# Editing a nanobody against a mycobacterial AraC/XylS-type protein

The starting design was a 119-residue nanobody that lay across a largely helical face of its target, an HTH araC/xylS-type domain-containing protein from Mycobacterium sp. ACS1612. All structures and outcomes described here were computed, not measured.

Target sequence: MQEIVYRVLRSDQGGRLLALACQATTHPVGAAVAYIDAHLPAPLRGDALAARVCLSPSSFSRVFRETTGCGPYQYVKEARLNRARHLLDDGRCTVADAAHQVGYVSVSNFIKAFRRRFGTTPGDYANAHPFRHAS

Starting nanobody: QVQLQESGGGLVQAGGSLRLSCAASGTLFSINSMGWYRQAPGKQREWVAGIFFGGSPEYADFVKGRFTISRDNAKNTVFLQMNSLKPEDTAVYYCNRVDMPRRRPLGPWGKGTQVTVSS

The predicted pose of the binder on its target:
Amino acid sequence: MQEIVYRVLRSDQGGRLLALACQATTHPVGAAVAYIDAHLPAPLRGDALAARVCLSPSSFSRVFRETTGCGPYQYVKEARLNRARHLLDDGRCTVADAAHQVGYVSVSNFIKAFRRRFGTTPGDYANAHPFRHAS
Amino acid sequence: QVQLQESGGGLVQAGGSLRLSCAASGTLFSINSMGWYRQAPGKQREWVAGIFFGGSPEYADFVKGRFTISRDNAKNTVFLQMNSLKPEDTAVYYCNRVDMPRRRPLGPWGKGTQVTVSS
């Protein structure tokens, strides 16, 4: 089943299958969020997200903001930082591992973004929660 | 559509605490940014606190660490824990979906919940 879907998505018919999936979805922003959450390490460009849900880039940005309370770029940033915080809570990731797993190329940029959002560095955050070492 | 109902208000003496609740019904709650606003008599409604879908909070400057916003996506509920209450916190408190960068409400207002802080 999964192999058949993979082959179809790589074929000339992949665009038609995506269009049918868009027509079958109940809410385009819900579908976009599910995709974002499943692909955080990958590039998540706004125009590509809009195409996945059969909307123009401008319509997608507007409907996305009306639904979630922020734009797609801000949503991706928030999702990545929250995922990284949860990875650090688990206690099984280094700071560099968490940055990489959520799609940051630069660990220093990750540290700056994390501090700006949460008020502490990811290293200090991990140290402040030493009893969260669940495996 | 998300429908919202505020509760938990009441009369409390200065320095006291209250916990407000915002029960939501409808779909997509877990991907909405939510927030609290308040309106004192004769004043305009003002943003108090907001919380992103992932749980990251933001606060108005006048909160000064006294209030804590949180959410429970399993129960479709947003909370506002209010500590060290002052008479100037007296207002009707409302929850809403929030455009977080602009701190603007995105949906219709509910009835709110009255908070009265006596001196």

Numbering runs sequentially along each chain and follows no antibody scheme. In CDR1, L28 and I31 rested on target H27 and V33, while S33 hydrogen-bonded to the backbone of target T68. In CDR2, F52, F53, S56 and E58 met a target patch comprising Y75, E78, A79, N82 and R117. In CDR3, R97 and M100 hydrogen-bonded to the target backbone at E66 and G69, P101 touched target C70, and D99 and R102 lay against target R65.

## Trial 1: R102S

The CDR3 edit R102S outperformed the starting design in silico and was carried forward. The arginine had pressed against target R65, bringing two positive charges together. Serine only grazed that residue, and binder P101 now packed against it. Relief of charge repulsion probably explained the gain.

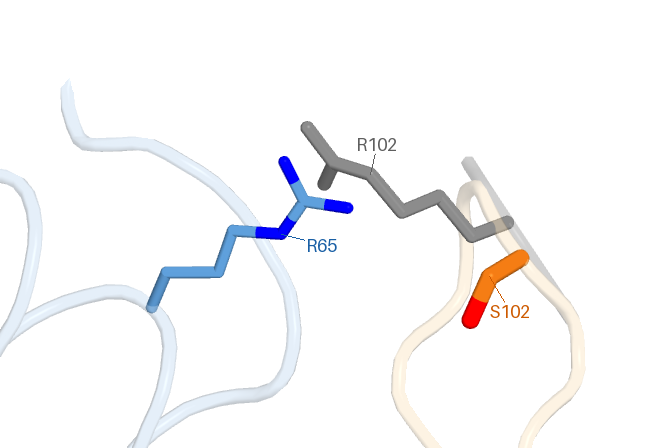
R102S beside target R65, with the old side chain in gray, the new one in orange and the target in blue. The close-ups each come from a single predicted structure, whose polar contacts are dashed; some don't hold up in repeat predictions, and the text doesn't count them.

## Trial 2: N32D

N32D, in CDR1, ranked far below the best design so far and was dropped. The asparagine had only brushed target T67 and T68, yet with aspartate the model could not place the nanobody reliably. A negative charge may have been costly beside these uncharged threonines.

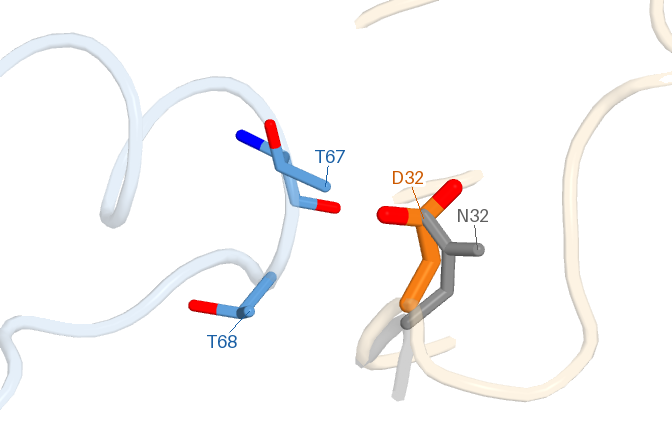
N32D, laid onto the earlier design's pose, with target T67 and T68.

## Trial 3: F52R

F52R, in CDR2, was predicted to impair binding severely and was discarded. Phenylalanine had packed against target C70, Q74 and E78, whereas the arginine variant had no dependable pose. Despite the nearby glutamate, the site seemed to prefer nonpolar packing to a positive charge.

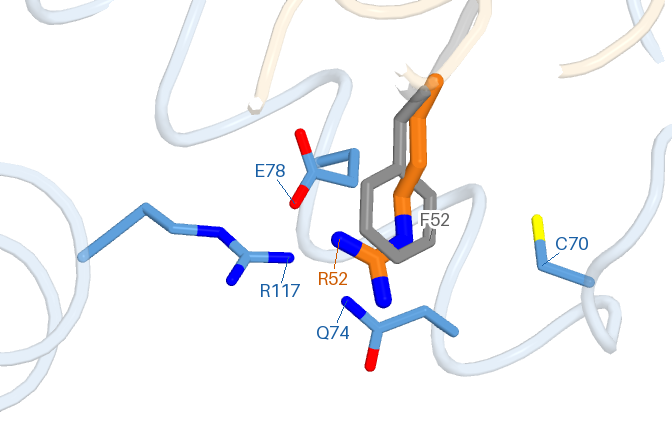
F52R, laid onto the earlier design's pose, with target C70, Q74, E78 and R117.

## Trial 4: G54L

With G54L, in CDR2, the modelled interaction grew weaker, so glycine stayed. Its backbone had hydrogen-bonded to target N82. Leucine lost that bond and lay against target Y75, E78 and A79 instead. The added packing apparently did not repay the loss, and the loop may have needed glycine's conformational freedom.

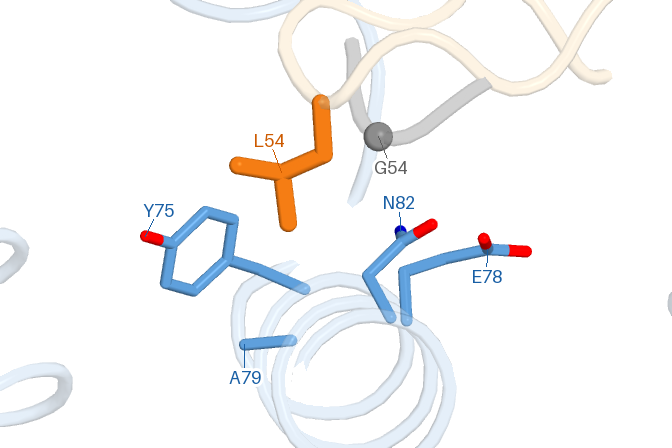
G54L with target Y75, E78, A79 and N82.

## Trial 5: M100N

The CDR3 edit M100N made the nanobody much less likely to bind, by the model, and was rejected. Methionine had shared a backbone hydrogen bond with target G69, and the variant could not be positioned with confidence. Asparagine can form the same backbone bond, so that contact alone did not explain the result.

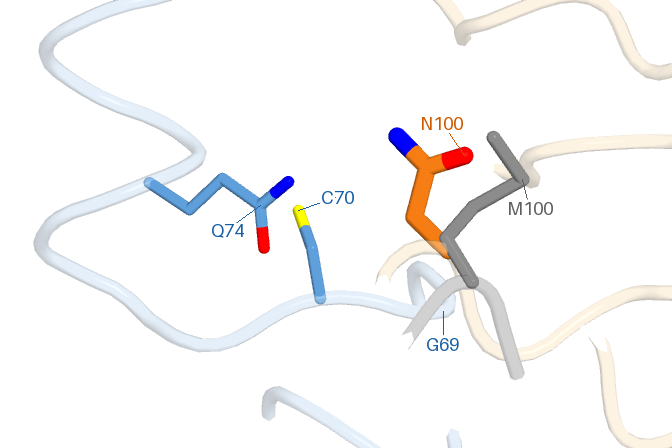
M100N with target G69, C70 and Q74.

## Trial 6: F53Y

F53Y, in CDR2, underperformed badly in silico and was set aside. The phenylalanine ring had rested on target Y75, E78 and A79, and adding one hydroxyl left the pose uncertain. The site may have had no room or partner for that polar group.

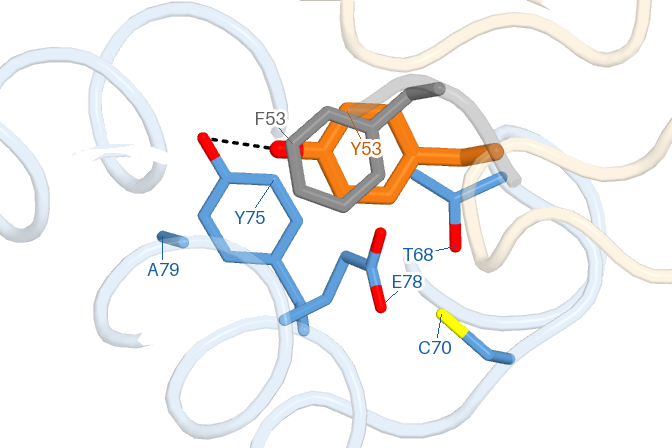
F53Y with target T68, C70, Y75, E78 and A79.

## Trial 7: N32V

N32V ranked higher and joined R102S in the best design so far. Valine touched target T67 and T68 as lightly as asparagine had, so no new contact accounted for the gain. A compact, nonpolar residue may have suited the threonine methyl groups or steadied CDR1.

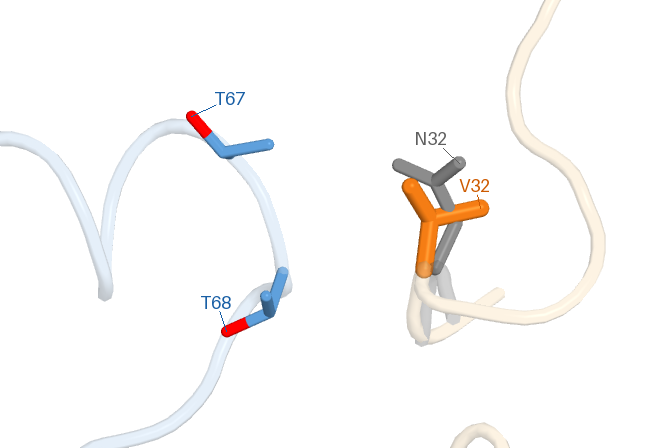
N32V with target T67 and T68, the old binder laid onto the new pose.

## Trial 8: V32F

V32F was predicted to impair binding, and valine was retained. Phenylalanine packed against target T67, where valine had merely skimmed T67 and T68. Closer contact was thus no advantage, perhaps because the ring crowded the neighboring binder S33 and its hydrogen bonds.

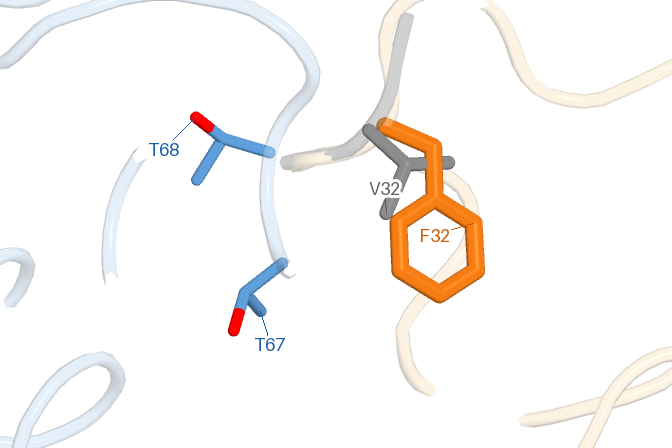
V32F with target T67 and T68.

## Trial 9: R97D

The modelled interaction became far weaker with R97D, in CDR3, and the edit was dropped. Arginine had donated a hydrogen bond to the backbone of target E66, and no trustworthy pose emerged for the variant. Aspartate is shorter, cannot ordinarily donate that bond and may have been repelled by the glutamate.

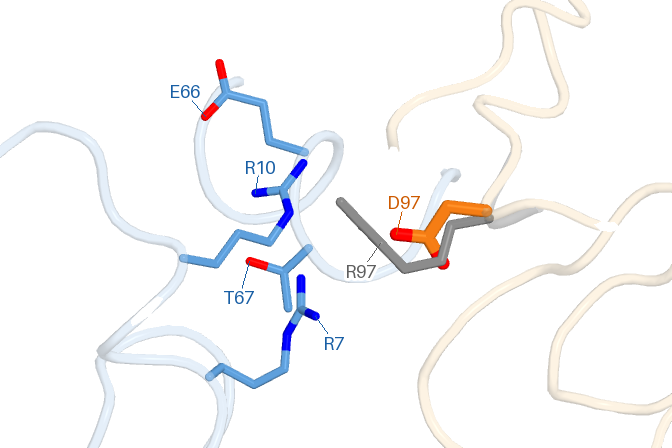
R97D, laid onto the earlier design's pose, with target R7, R10, E66 and T67.

## Trial 10: L106I

L106I, in CDR3, ranked lower than the best design so far and was not kept. Both isomers made only glancing contact with target R65, E66 and G69, leaving the loss unexplained by the interface. Isoleucine's branching next to the backbone may have disturbed the loop.

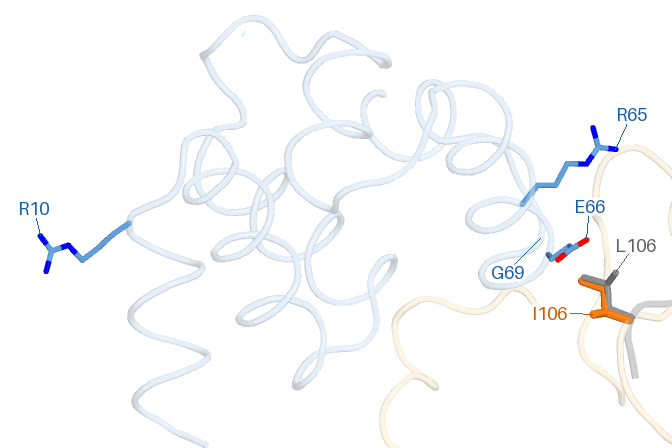
L106I with target R10, R65, E66 and G69.

## Trial 11: V98I

The CDR3 edit V98I left predicted binding essentially unchanged, so valine remained. Isoleucine extended a faint contact with target G69 to include T68, and binder F53 gained packing on target F64. The position appeared to tolerate an extra carbon without profiting from it.

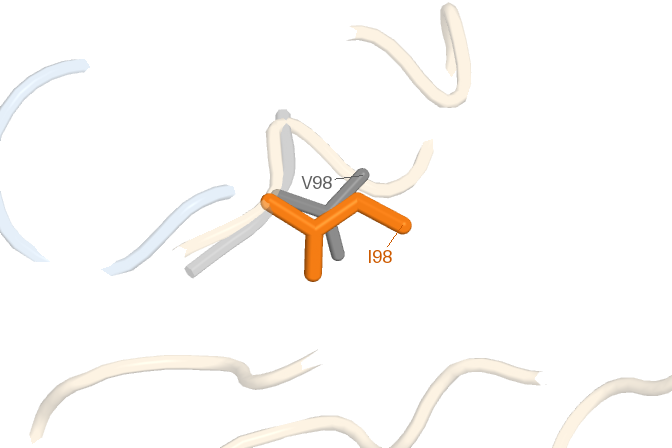
V98I, with no target residue close enough to be drawn.

## Trial 12: F53K

F53K underperformed in silico and was discarded. Lysine formed a salt bridge with target D37 and both hydrogen-bonded to and packed on Y75, but gave up phenylalanine's contacts with E78 and A79. The new bonds may not have covered the cost of drawing a charged group out of water.

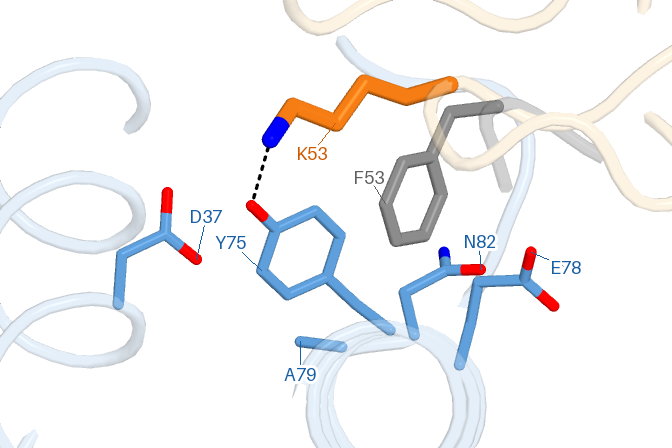
F53K with target D37, Y75, E78, A79 and N82.

## Trial 13: F52L

F52L was predicted to improve binding and was carried forward with R102S and N32V. Leucine packed against the same target residues as phenylalanine: C70, Q74 and E78. The contacts did not distinguish the two, although a smaller, more flexible nonpolar side chain may have fitted more comfortably.

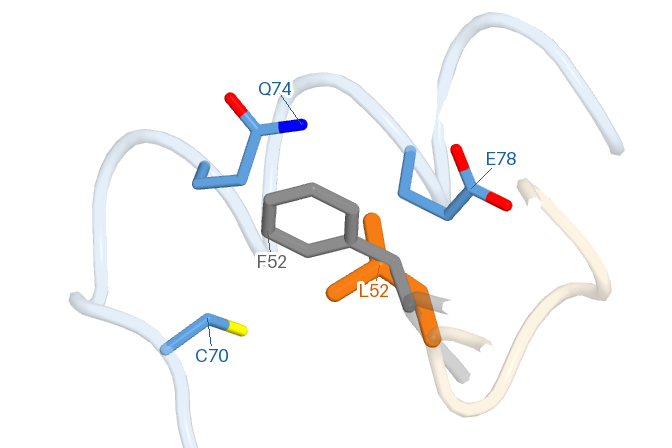
F52L with target C70, Q74 and E78.

## Trial 14: L52A

L52A ranked far lower, and leucine stayed. Alanine scarcely reached target C70 and E78 and lost Q74 altogether. Its neighbors shifted too: binder I31 exchanged target Y75 for V29, S33 lost its packing on target G69, and F53 left target E78 while gaining V33 and F64. Position 52 seemed to need enough bulk to hold the interface in register.

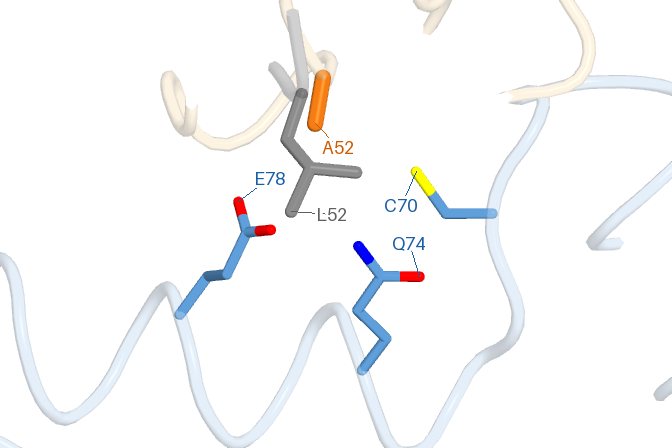
L52A with target C70, Q74 and E78.

## Trial 15: G54F

By the model, G54F made binding less likely, and it was rejected. Glycine's backbone hydrogen bonds, by now to both target N82 and R117, gave way to ring packing on C70, Q74, Y75 and E78. Binder F53 gained target T68 and C70, while binder I31, S33 and L52 each lost a contact. As with leucine, a bulky side chain appeared to be a poor trade for the backbone bonds.

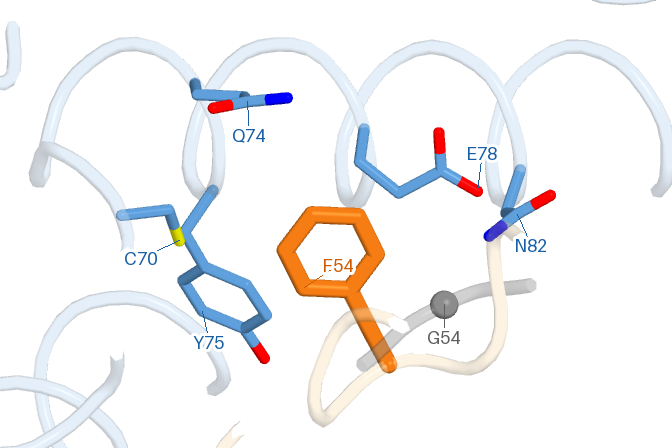
G54F with target C70, Q74, Y75, E78 and N82.

## Trial 16: F53G

F53G ranked about level with the best design so far and was not adopted. Glycine kept no lasting contact with the target, so the ring's packing on target Y75, E78 and A79 was apparently dispensable. This suggested that tyrosine and lysine had suffered more from the polar groups they introduced than from the loss of phenylalanine.

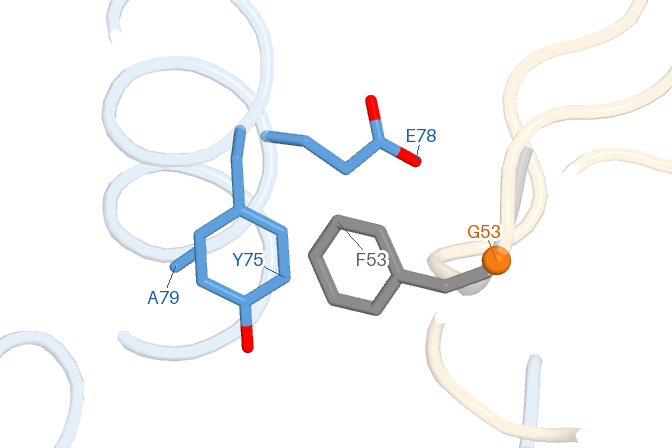
F53G with target Y75, E78 and A79.

## Trial 17: D99E

With D99E, in CDR3, the modelled interaction weakened sharply, and aspartate was retained. Both acids packed against target R65 and formed a salt bridge with it. Elsewhere, binder S56 gained a hydrogen bond to target R117, but S33 lost its packing on target G69, and L52 lost target C70 and Q74. The longer side chain may have preserved its salt bridge by displacing the other loops.

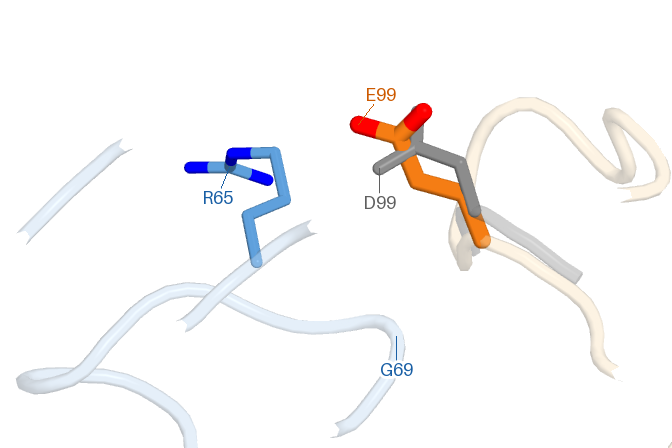
D99E with target R65 and G69.

## The final design and what the target favors

The best design overall combined R102S, N32V and F52L. It ranked far higher than the start, and its interface was predicted with confidence.

Final nanobody: QVQLQESGGGLVQAGGSLRLSCAASGTLFSIVSMGWYRQAPGKQREWVAGILFGGSPEYADFVKGRFTISRDNAKNTVFLQMNSLKPEDTAVYYCNRVDMPSRRPLGPWGKGTQVTVSS

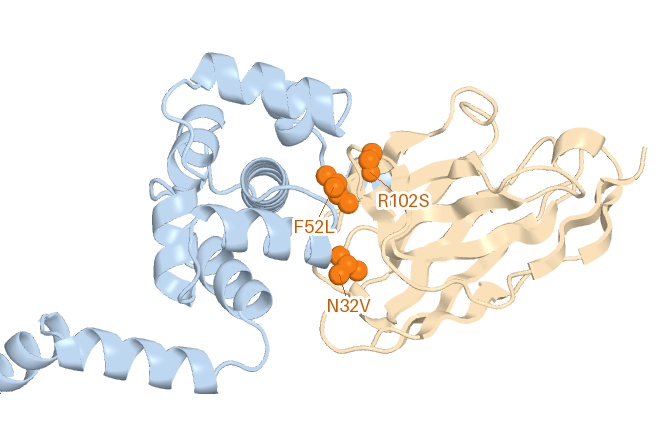
The final complex, with the target in pale blue, the binder in pale orange and the side chains that differ from the start as orange spheres.

The predictions favored a binder anchored along target R65 to G69. Binder S33 and M100 paired with the backbone of target T68 and G69, R97 bonded to the backbone of target E66, and D99 formed a salt bridge with target R65. This region called for arginine at 97, methionine over asparagine at 100, the shorter acid at 99 and leucine over isoleucine at 106. At 102, a small neutral residue was preferred to a positive charge facing target R65.

At the second patch, the model favored a medium-sized nonpolar residue at binder 52, against target C70, Q74 and E78, and glycine at 54, whose backbone bonded to target N82 and R117. Position 53 accepted phenylalanine or glycine, and position 32 did best with compact valine. Binder L28, I31, G55 and S56 also contacted the target but were never varied.

The predictions argued against negative charge at binder 32 or 97, arginine or alanine at 52, tyrosine or lysine at 53, and large side chains at 32 or 54, even where these added contacts.